The target is the FAD-binding FR-type domain of NADH-cytochrome b5 reductase 1 from Dictyostelium discoideum.

Target sequence: QEYRKFQLKEKFIVNHNTRIFRFALPNEDDILGLPIGQHISLRAVVGGKEVYRPYTPISSDEERGYFDLLIKVYEKGAMSGYVDNMFIGDSIEVKGPKGKFNYQ

Starting nanobody, numbered sequentially along the chain: EVQLVESGGGLVKPGGSLRLSCAASGFAVGDNTMAWFRQAPGKEREFVSAIKWSGTTLYADSVKGRFTISRDNAKNSLYLQMNSLRAEDTAVYYCAAEIDEPYRGGIYRVKEYWGQGTLVTVSS

Predicted complex (target, then binder):
């Protein structure tokens, strides 16, 4: 039941308010191992308050070394704004379903 | 070809000031997000400051109130004014640019470009 840090590896711009954020897994051969129909949870401190938001990665386990989140960015969205302001190399805290990840 | 060349590093006593410069070529500084990062020996690279194309500035908490990022679009250059320097500010400072490249299907990939760094040493 713990959050782990993942580094932002790449950002893709899909349109004016939608981004794909690619986060690195610990090793280049890793897969996230998220069961179908489950989500991960992001945690960040925004404006002095902890914010938690679930996301379902759009990447599959055939994509090794990273996972991708498709995020629509809202002007007043705490988490979406936080992630959109991240630079490549910044880390964010992520928890898998039931607080665990199954790296391979 | 995209190039970023930092300058202005050196030895300074605690409480002193330095101004770092980054000369950019191959793209327009004013059209892109520009940033400063630093890396101390044995530590991970950390974010220092950024300025977006809109002029919006961002600072790491550790440097707020002491460092000021700016740019000069006519000289195609990025600057970092560092005041009230402390020993923990000792690091190699890197200029970075985030440039949108066409990727596919109308999607752009943010591509990161880095300079080679300039050393700042804060010591008595």
């Amino acid at each position: 039941q713990e959050y782990r840090k993942f580094q932002l590896k790449e950002k893709f711009i899909v349109n004016h308010n939608t981004r794909i954020f690619r986060f690195a897994l610990p090793n280049e051969d890793d897969i996230l191992g998220l069961p179908i129909g489950q989500h991960i949870s992001l945690r960040a401190v925004v404006g002095g308050k902890e914010v938690y938001r679930p996301y379902t990665p759009i990447s599959s386990d055939e994509e090794r070394g990273y996972f991708d989140l498709l995020i629509k960015v809202y002007e007043k969205g705490a988490m979406s704004g936080y992630v959109d302001n991240m630079f490549i190399g910044d880390s964010i805290e992520v928890k898998g379903p039931k607080g665990k990840f199954n790296y391979q | 070809e995209v190039q970023l060349v930092e300058s202005g590093g050196g030895l300074v006593k605690p409480g002193g000031s330095l101004r770092l410069s980054c000369a950019a070529s191959g793209f327009a500084v004013g059209d892109n997000t520009m940033a400063w990062f630093r890396q101390a020996p044995g530590k991970e690279r950390e974010f220092v400051s950024a300025i977006k194309w809109s002029g919006t500035t961002l600072y790491a908490d550790s440097v707020k109130g002491r460092f000021t990022i700016s740019r000069d679009n006519a000289k195609n250059s990025l600057y970092l004014q560092m005041n009230s320097l402390r020993a923990e500010d000792t690091a190699v400072y890197y200029c970075a640019a985030e440039i949108d490249e066409p990727y596919r299907g109308g999607i752009y990939r943010v591509k990161e470009y880095w300079g080679q760094g300039t050393l700042v040493t804060v010591s008595s």

All structures and binding changes described here were computed, and none was measured.

## Design 1: R109W

The binder's Arg109, in CDR3, formed a salt bridge with target Glu10 and packed against Phe12. With tryptophan there, predicted affinity decreased, and the starting design remained the reference. The variant could not be placed reliably, but a neutral indole cannot form that salt bridge, which probably contributed.

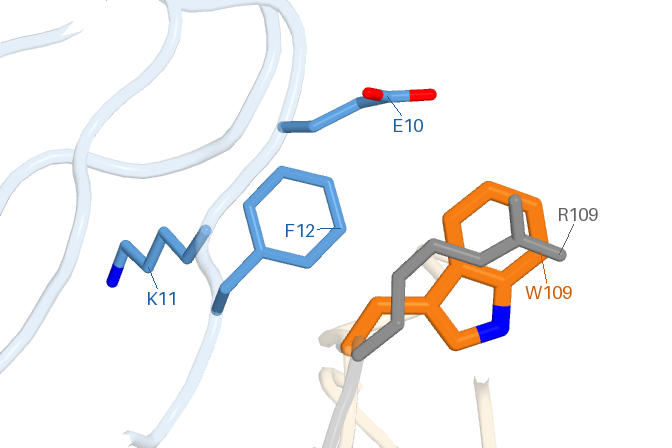
R109W beside target Glu10, Lys11 and Phe12, with the old side chain gray, the new one orange and target residues blue. Each close-up shows one of several predicted models, with close polar atoms joined by dashes; only those that persist from model to model count as bonds in the text.

## Design 2: V110D

Val110 of CDR3 made a backbone hydrogen bond with target Lys11 and rested against Lys11 and Ile13. The aspartate variant was predicted to bind more weakly. Its pose was uncertain; the cost of partly burying a carboxylate may have outweighed any attraction to the lysine.

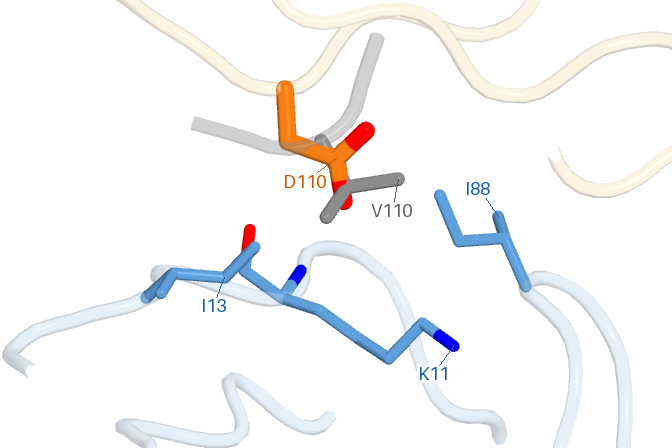
V110D laid onto the reference pose, with target Lys11, Ile13 and Ile88.

## Design 3: V110T

Threonine kept the branched shape with which Val110 met target Lys11 and Ile13, exchanging a methyl for a hydroxyl. Predicted affinity fell. No dependable complex emerged, but the loss with so similar a shape suggests that nonpolar character matters here.

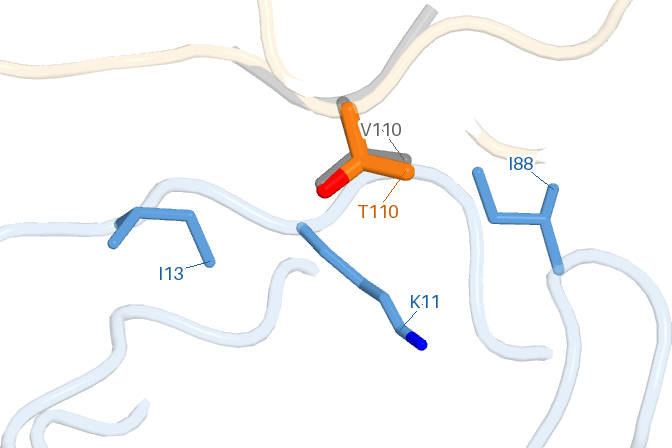
V110T with target Lys11, Ile13 and Ile88.

## Design 4: E98D

Glu98 in CDR3 paired with target Lys11, lay against Phe87 and hydrogen-bonded to the Ile88 backbone. Shortening it to aspartate lowered predicted affinity. The new contacts were unresolved, though the shorter side chain plausibly lacked the reach for these partners.

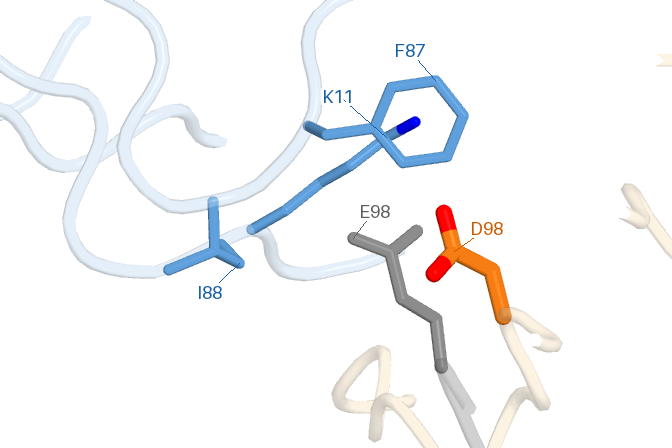
E98D near target Lys11, Phe87 and Ile88.

## Design 5: V110Y

Tyrosine put an aromatic ring where the binder's Val110 touched target Lys11 and Ile13. This design was predicted to bind more weakly than the reference. It had no well-defined pose, and the ring may be too bulky where the two backbones pair.

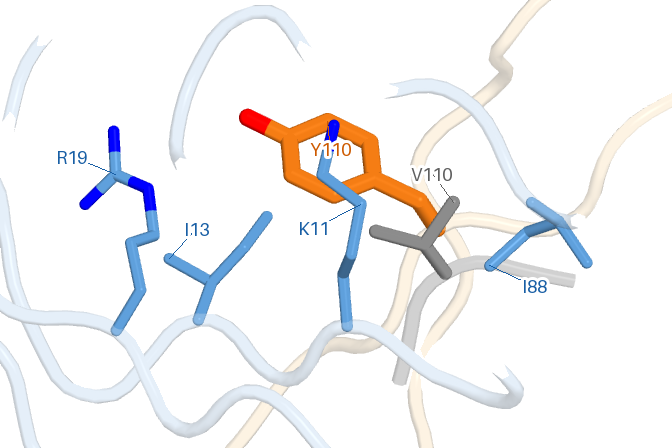
V110Y among target Lys11, Ile13, Arg19 and Ile88.

## Design 6: I107F

Ile107 of CDR3 only grazed target Phe12, Ile13 and Val14. Enlarging it to phenylalanine decreased predicted affinity. The binder's placement became uncertain, and such light original contacts do not explain the loss.

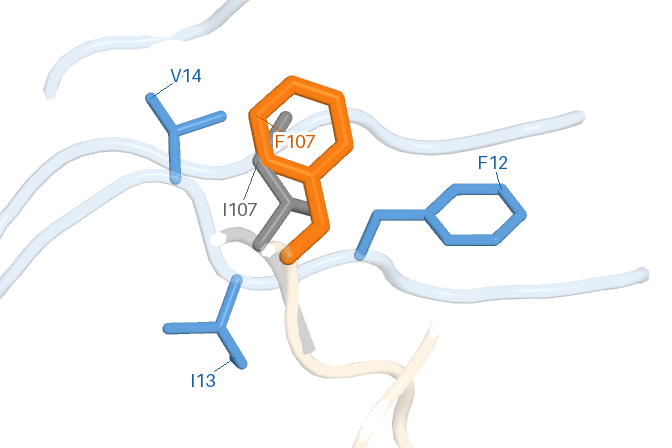
I107F alongside target Phe12, Ile13 and Val14.

## Design 7: Y108S

Tyr108 in CDR3 was hydrogen-bonded to target Ile13, main chain to main chain. Weaker binding was predicted with serine, for which no reliable pose was found. Serine can make the same backbone bond, so the ring presumably contributes packing or supports the loop.

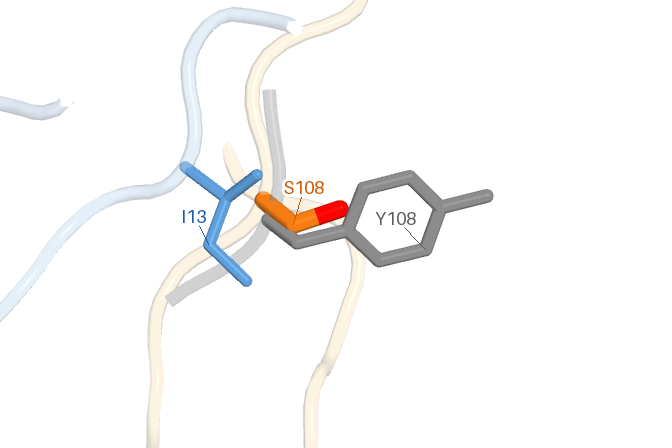
Y108S next to target Ile13.

## Design 8: V110K

Lysine replaced the binder's Val110, which sat against target Lys11 and Ile13. Predicted affinity dropped. The geometry was left unsettled, but with both charges now disfavored, the simplest reading is a preference for a compact, nonpolar side chain.

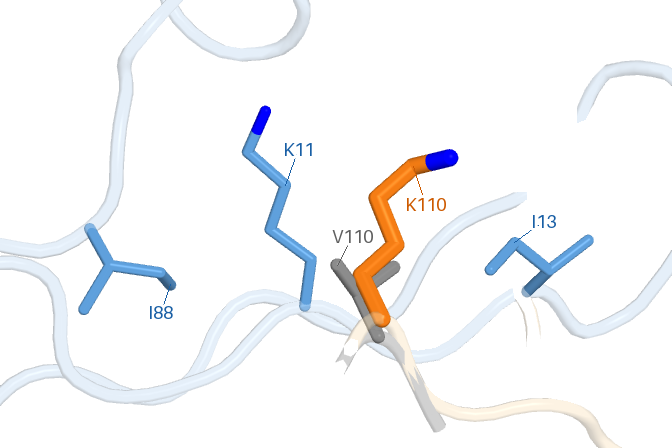
V110K with target Lys11, Ile13 and Ile88.

## Design 9: Y103E

Tyr103 of CDR3 leaned on target Phe12. With glutamate in its place, the nanobody was predicted to bind more weakly. No trustworthy contacts could be read, although a carboxylate would be a poor substitute for a ring against phenylalanine.

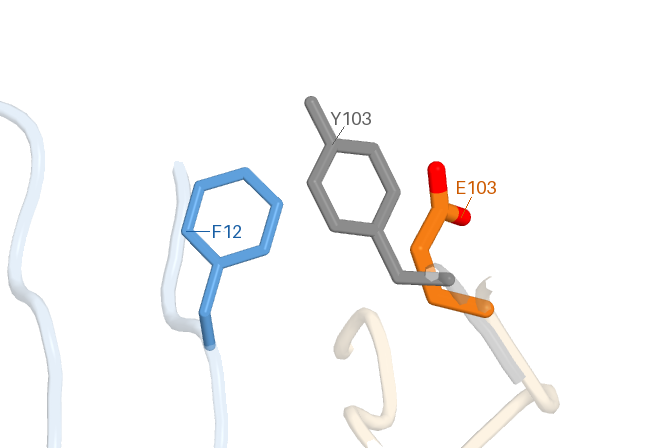
Y103E beside target Phe12.

## Design 10: R109A

Alanine removed most of the binder's Arg109 side chain, which had engaged target Glu10 and Phe12. Predicted affinity decreased, and the complex was poorly defined. Since neither a small nor a large neutral residue could stand in, the charge pairing probably matters.

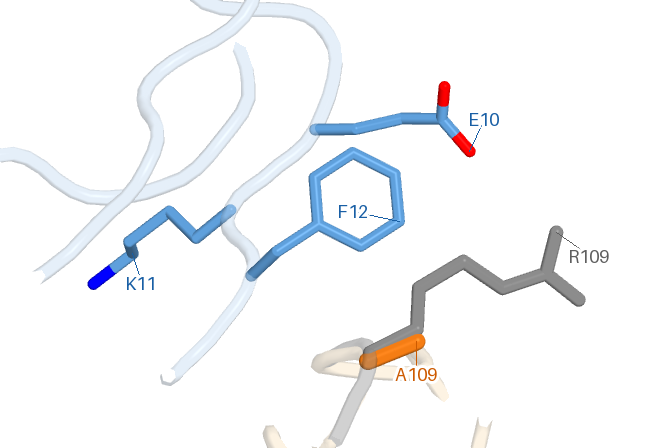
R109A with target Glu10, Lys11 and Phe12.

## Design 11: E98K

This mutation reversed the charge of the binder's Glu98, which had a salt bridge to target Lys11 and contacts with Phe87 and the Ile88 backbone. Predicted affinity increased greatly, and the design became the reference. Lys98 still lay against Phe87 and now hydrogen-bonded to the backbone of target Met86, despite being near the like-charged Lys11. Lysine can donate hydrogen bonds to backbone carbonyls, as a carboxylate cannot, and this was apparently worth more than the salt bridge.

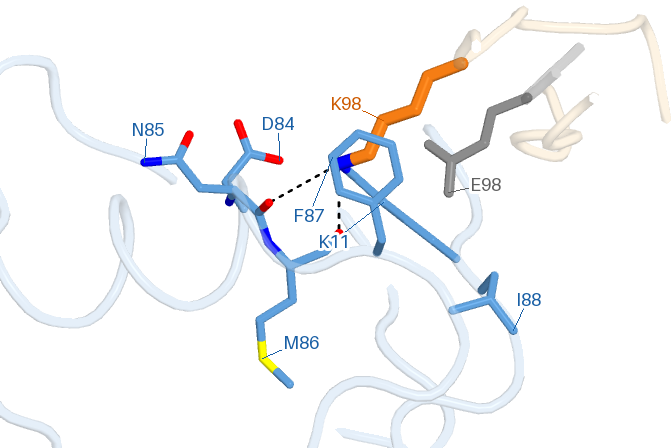
E98K among target Lys11, Asp84, Asn85, Met86, Phe87 and Ile88.

## Design 12: I107N

In the reference carrying E98K, the binder's Ile107 packed against target Phe12. The asparagine variant was predicted to bind far more weakly and could not be positioned with confidence. A polar amide likely gives up hydrophobic contact; together with I107F, this suggests a need for a moderately sized aliphatic residue.

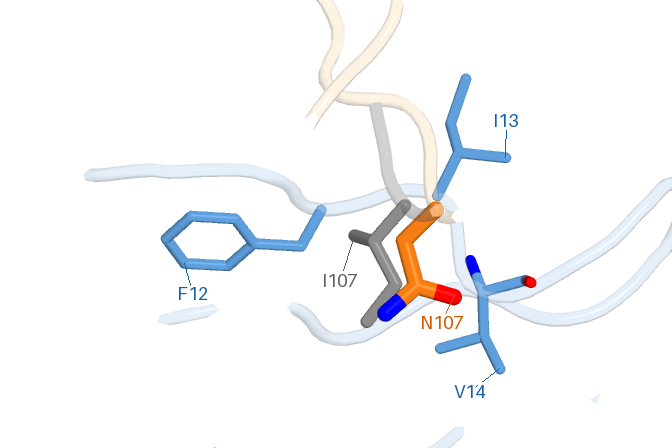
I107N alongside target Phe12, Ile13 and Val14.

## Design 13: E112L

Glu112 of CDR3 touched target Phe87 and Ile88 and hydrogen-bonded to the Ile88 backbone. Leucine brought a large decrease in predicted affinity. Its contacts could not be assigned, but its side chain cannot accept a hydrogen bond, a likely cause of the loss.

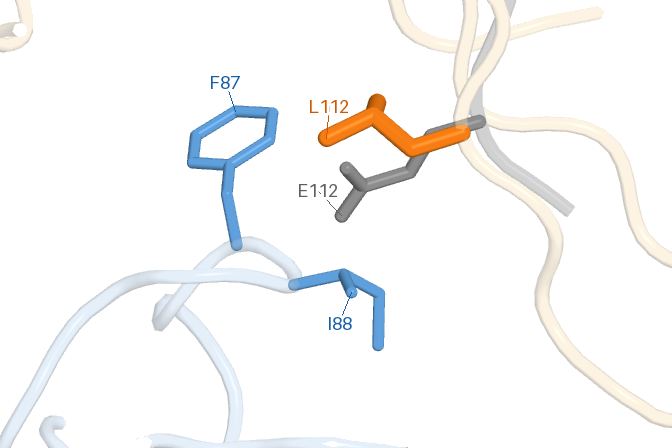
E112L near target Phe87 and Ile88.

## Design 14: W53A

Trp53 in CDR2 made no consistent contact with the target. Trimmed to alanine, the nanobody was predicted to bind more tightly, so W53A joined E98K in the reference. Ala53 had no lasting contact either, leaving the gain unexplained by direct interactions. An effect on CDR2 conformation is one possibility.

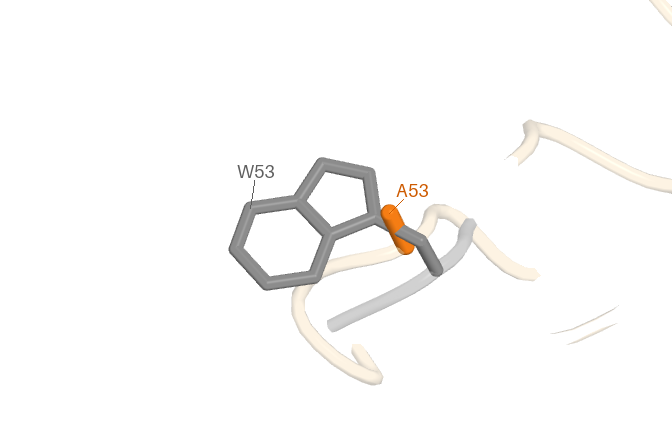
W53A, with no target residue close enough to be drawn.

## Design 15: K98R

In this reference, the binder's Lys98 hydrogen-bonded to the backbones of target Asp84, Asn85 and Met86, while lying against Phe87 and near Lys11. Arginine decreased predicted affinity. It kept all the same partners, so the contacts alone do not account for the difference. Lysine's compact ammonium group may fit among these carbonyls better than a broad guanidinium.

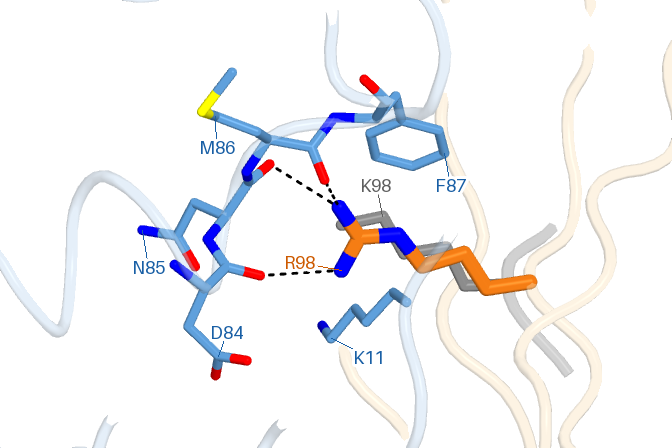
K98R with target Lys11, Asp84, Asn85, Met86 and Phe87.

## Design 16: V110W

The binder's Val110 still paired with the target Lys11 backbone and contacted Lys11 and Ile13. Much weaker binding was predicted with tryptophan. No clear binding mode emerged; as with tyrosine, the bulk may push the paired backbones apart.

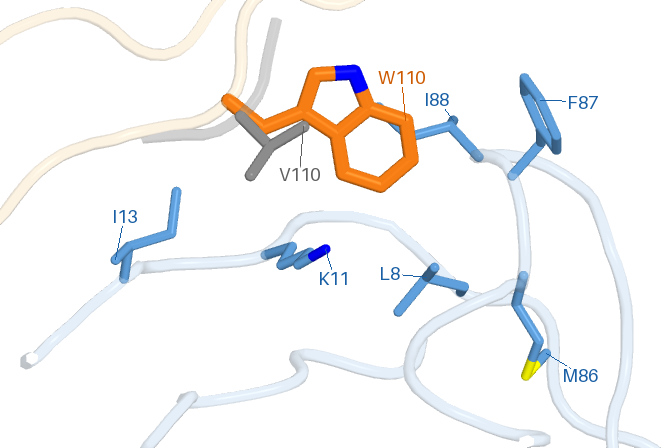
V110W among target Leu8, Lys11, Ile13, Met86, Phe87 and Ile88.

## Design 17: E112D

Aspartate shortened the binder's Glu112, which met target Phe87 and Ile88 and bonded to the latter's backbone. Predicted affinity decreased, and the reference stood. Asp112 retained those interactions, and the binder's Ala96 gained a contact with Phe87, so no lost partner explains the result. The shorter side chain may make the hydrogen bond with poorer geometry.

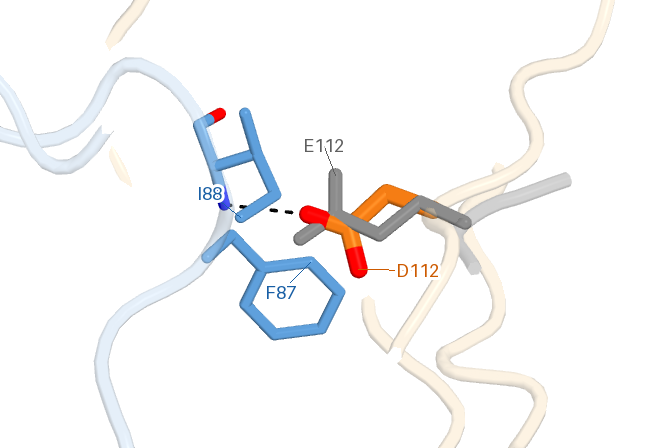
E112D beside target Phe87 and Ile88.

## The best design and what the target favors

Design 14, carrying E98K and W53A, was the best overall. It was predicted to bind far more tightly than the start, with moderate confidence in its modelled interface.

Final sequence: EVQLVESGGGLVKPGGSLRLSCAASGFAVGDNTMAWFRQAPGKEREFVSAIKASGTTLYADSVKGRFTISRDNAKNSLYLQMNSLRAEDTAVYYCAAKIDEPYRGGIYRVKEYWGQGTLVTVSS

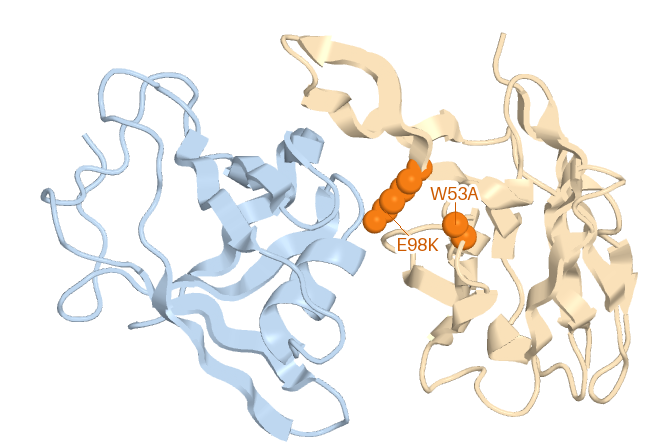
The whole final complex, with the target pale blue, the binder pale orange and the side chains changed by E98K and W53A as orange spheres.

The predictions favor a binder that engages two features of the target. Along the strand from Glu10 to Ile13, CDR3 pairs its backbone through Tyr108 and Val110. Position 110 is best kept compact and nonpolar, since polar, charged and aromatic replacements all lowered predicted affinity. Arginine is favored at 109 to meet target Glu10, tyrosine over serine at 108, and Tyr103 and Ile107 to cover target Phe12.

The second feature runs from target Asp84 to Ile88, where a helix gives way to a loop. Here the predictions favor lysine at binder position 98 to donate hydrogen bonds to the backbone, and glutamate at 112 to accept one, with both lying against Phe87. The binder's Ala35 and Phe37 also contact Phe87, Lys52 and Leu58 meet target Asn85, and Arg45 pairs with target Asp90, although none of these was varied. Away from direct contact, alanine is preferred to tryptophan at binder position 53.

The predictions argue against polar substitutions at the hydrophobic contacts, aromatic bulk at 107 or 110, and even the conservative swaps K98R and E112D. They also disfavor an acid at 98, however inviting target Lys11 looks, probably because the nearby backbone carbonyls matter more.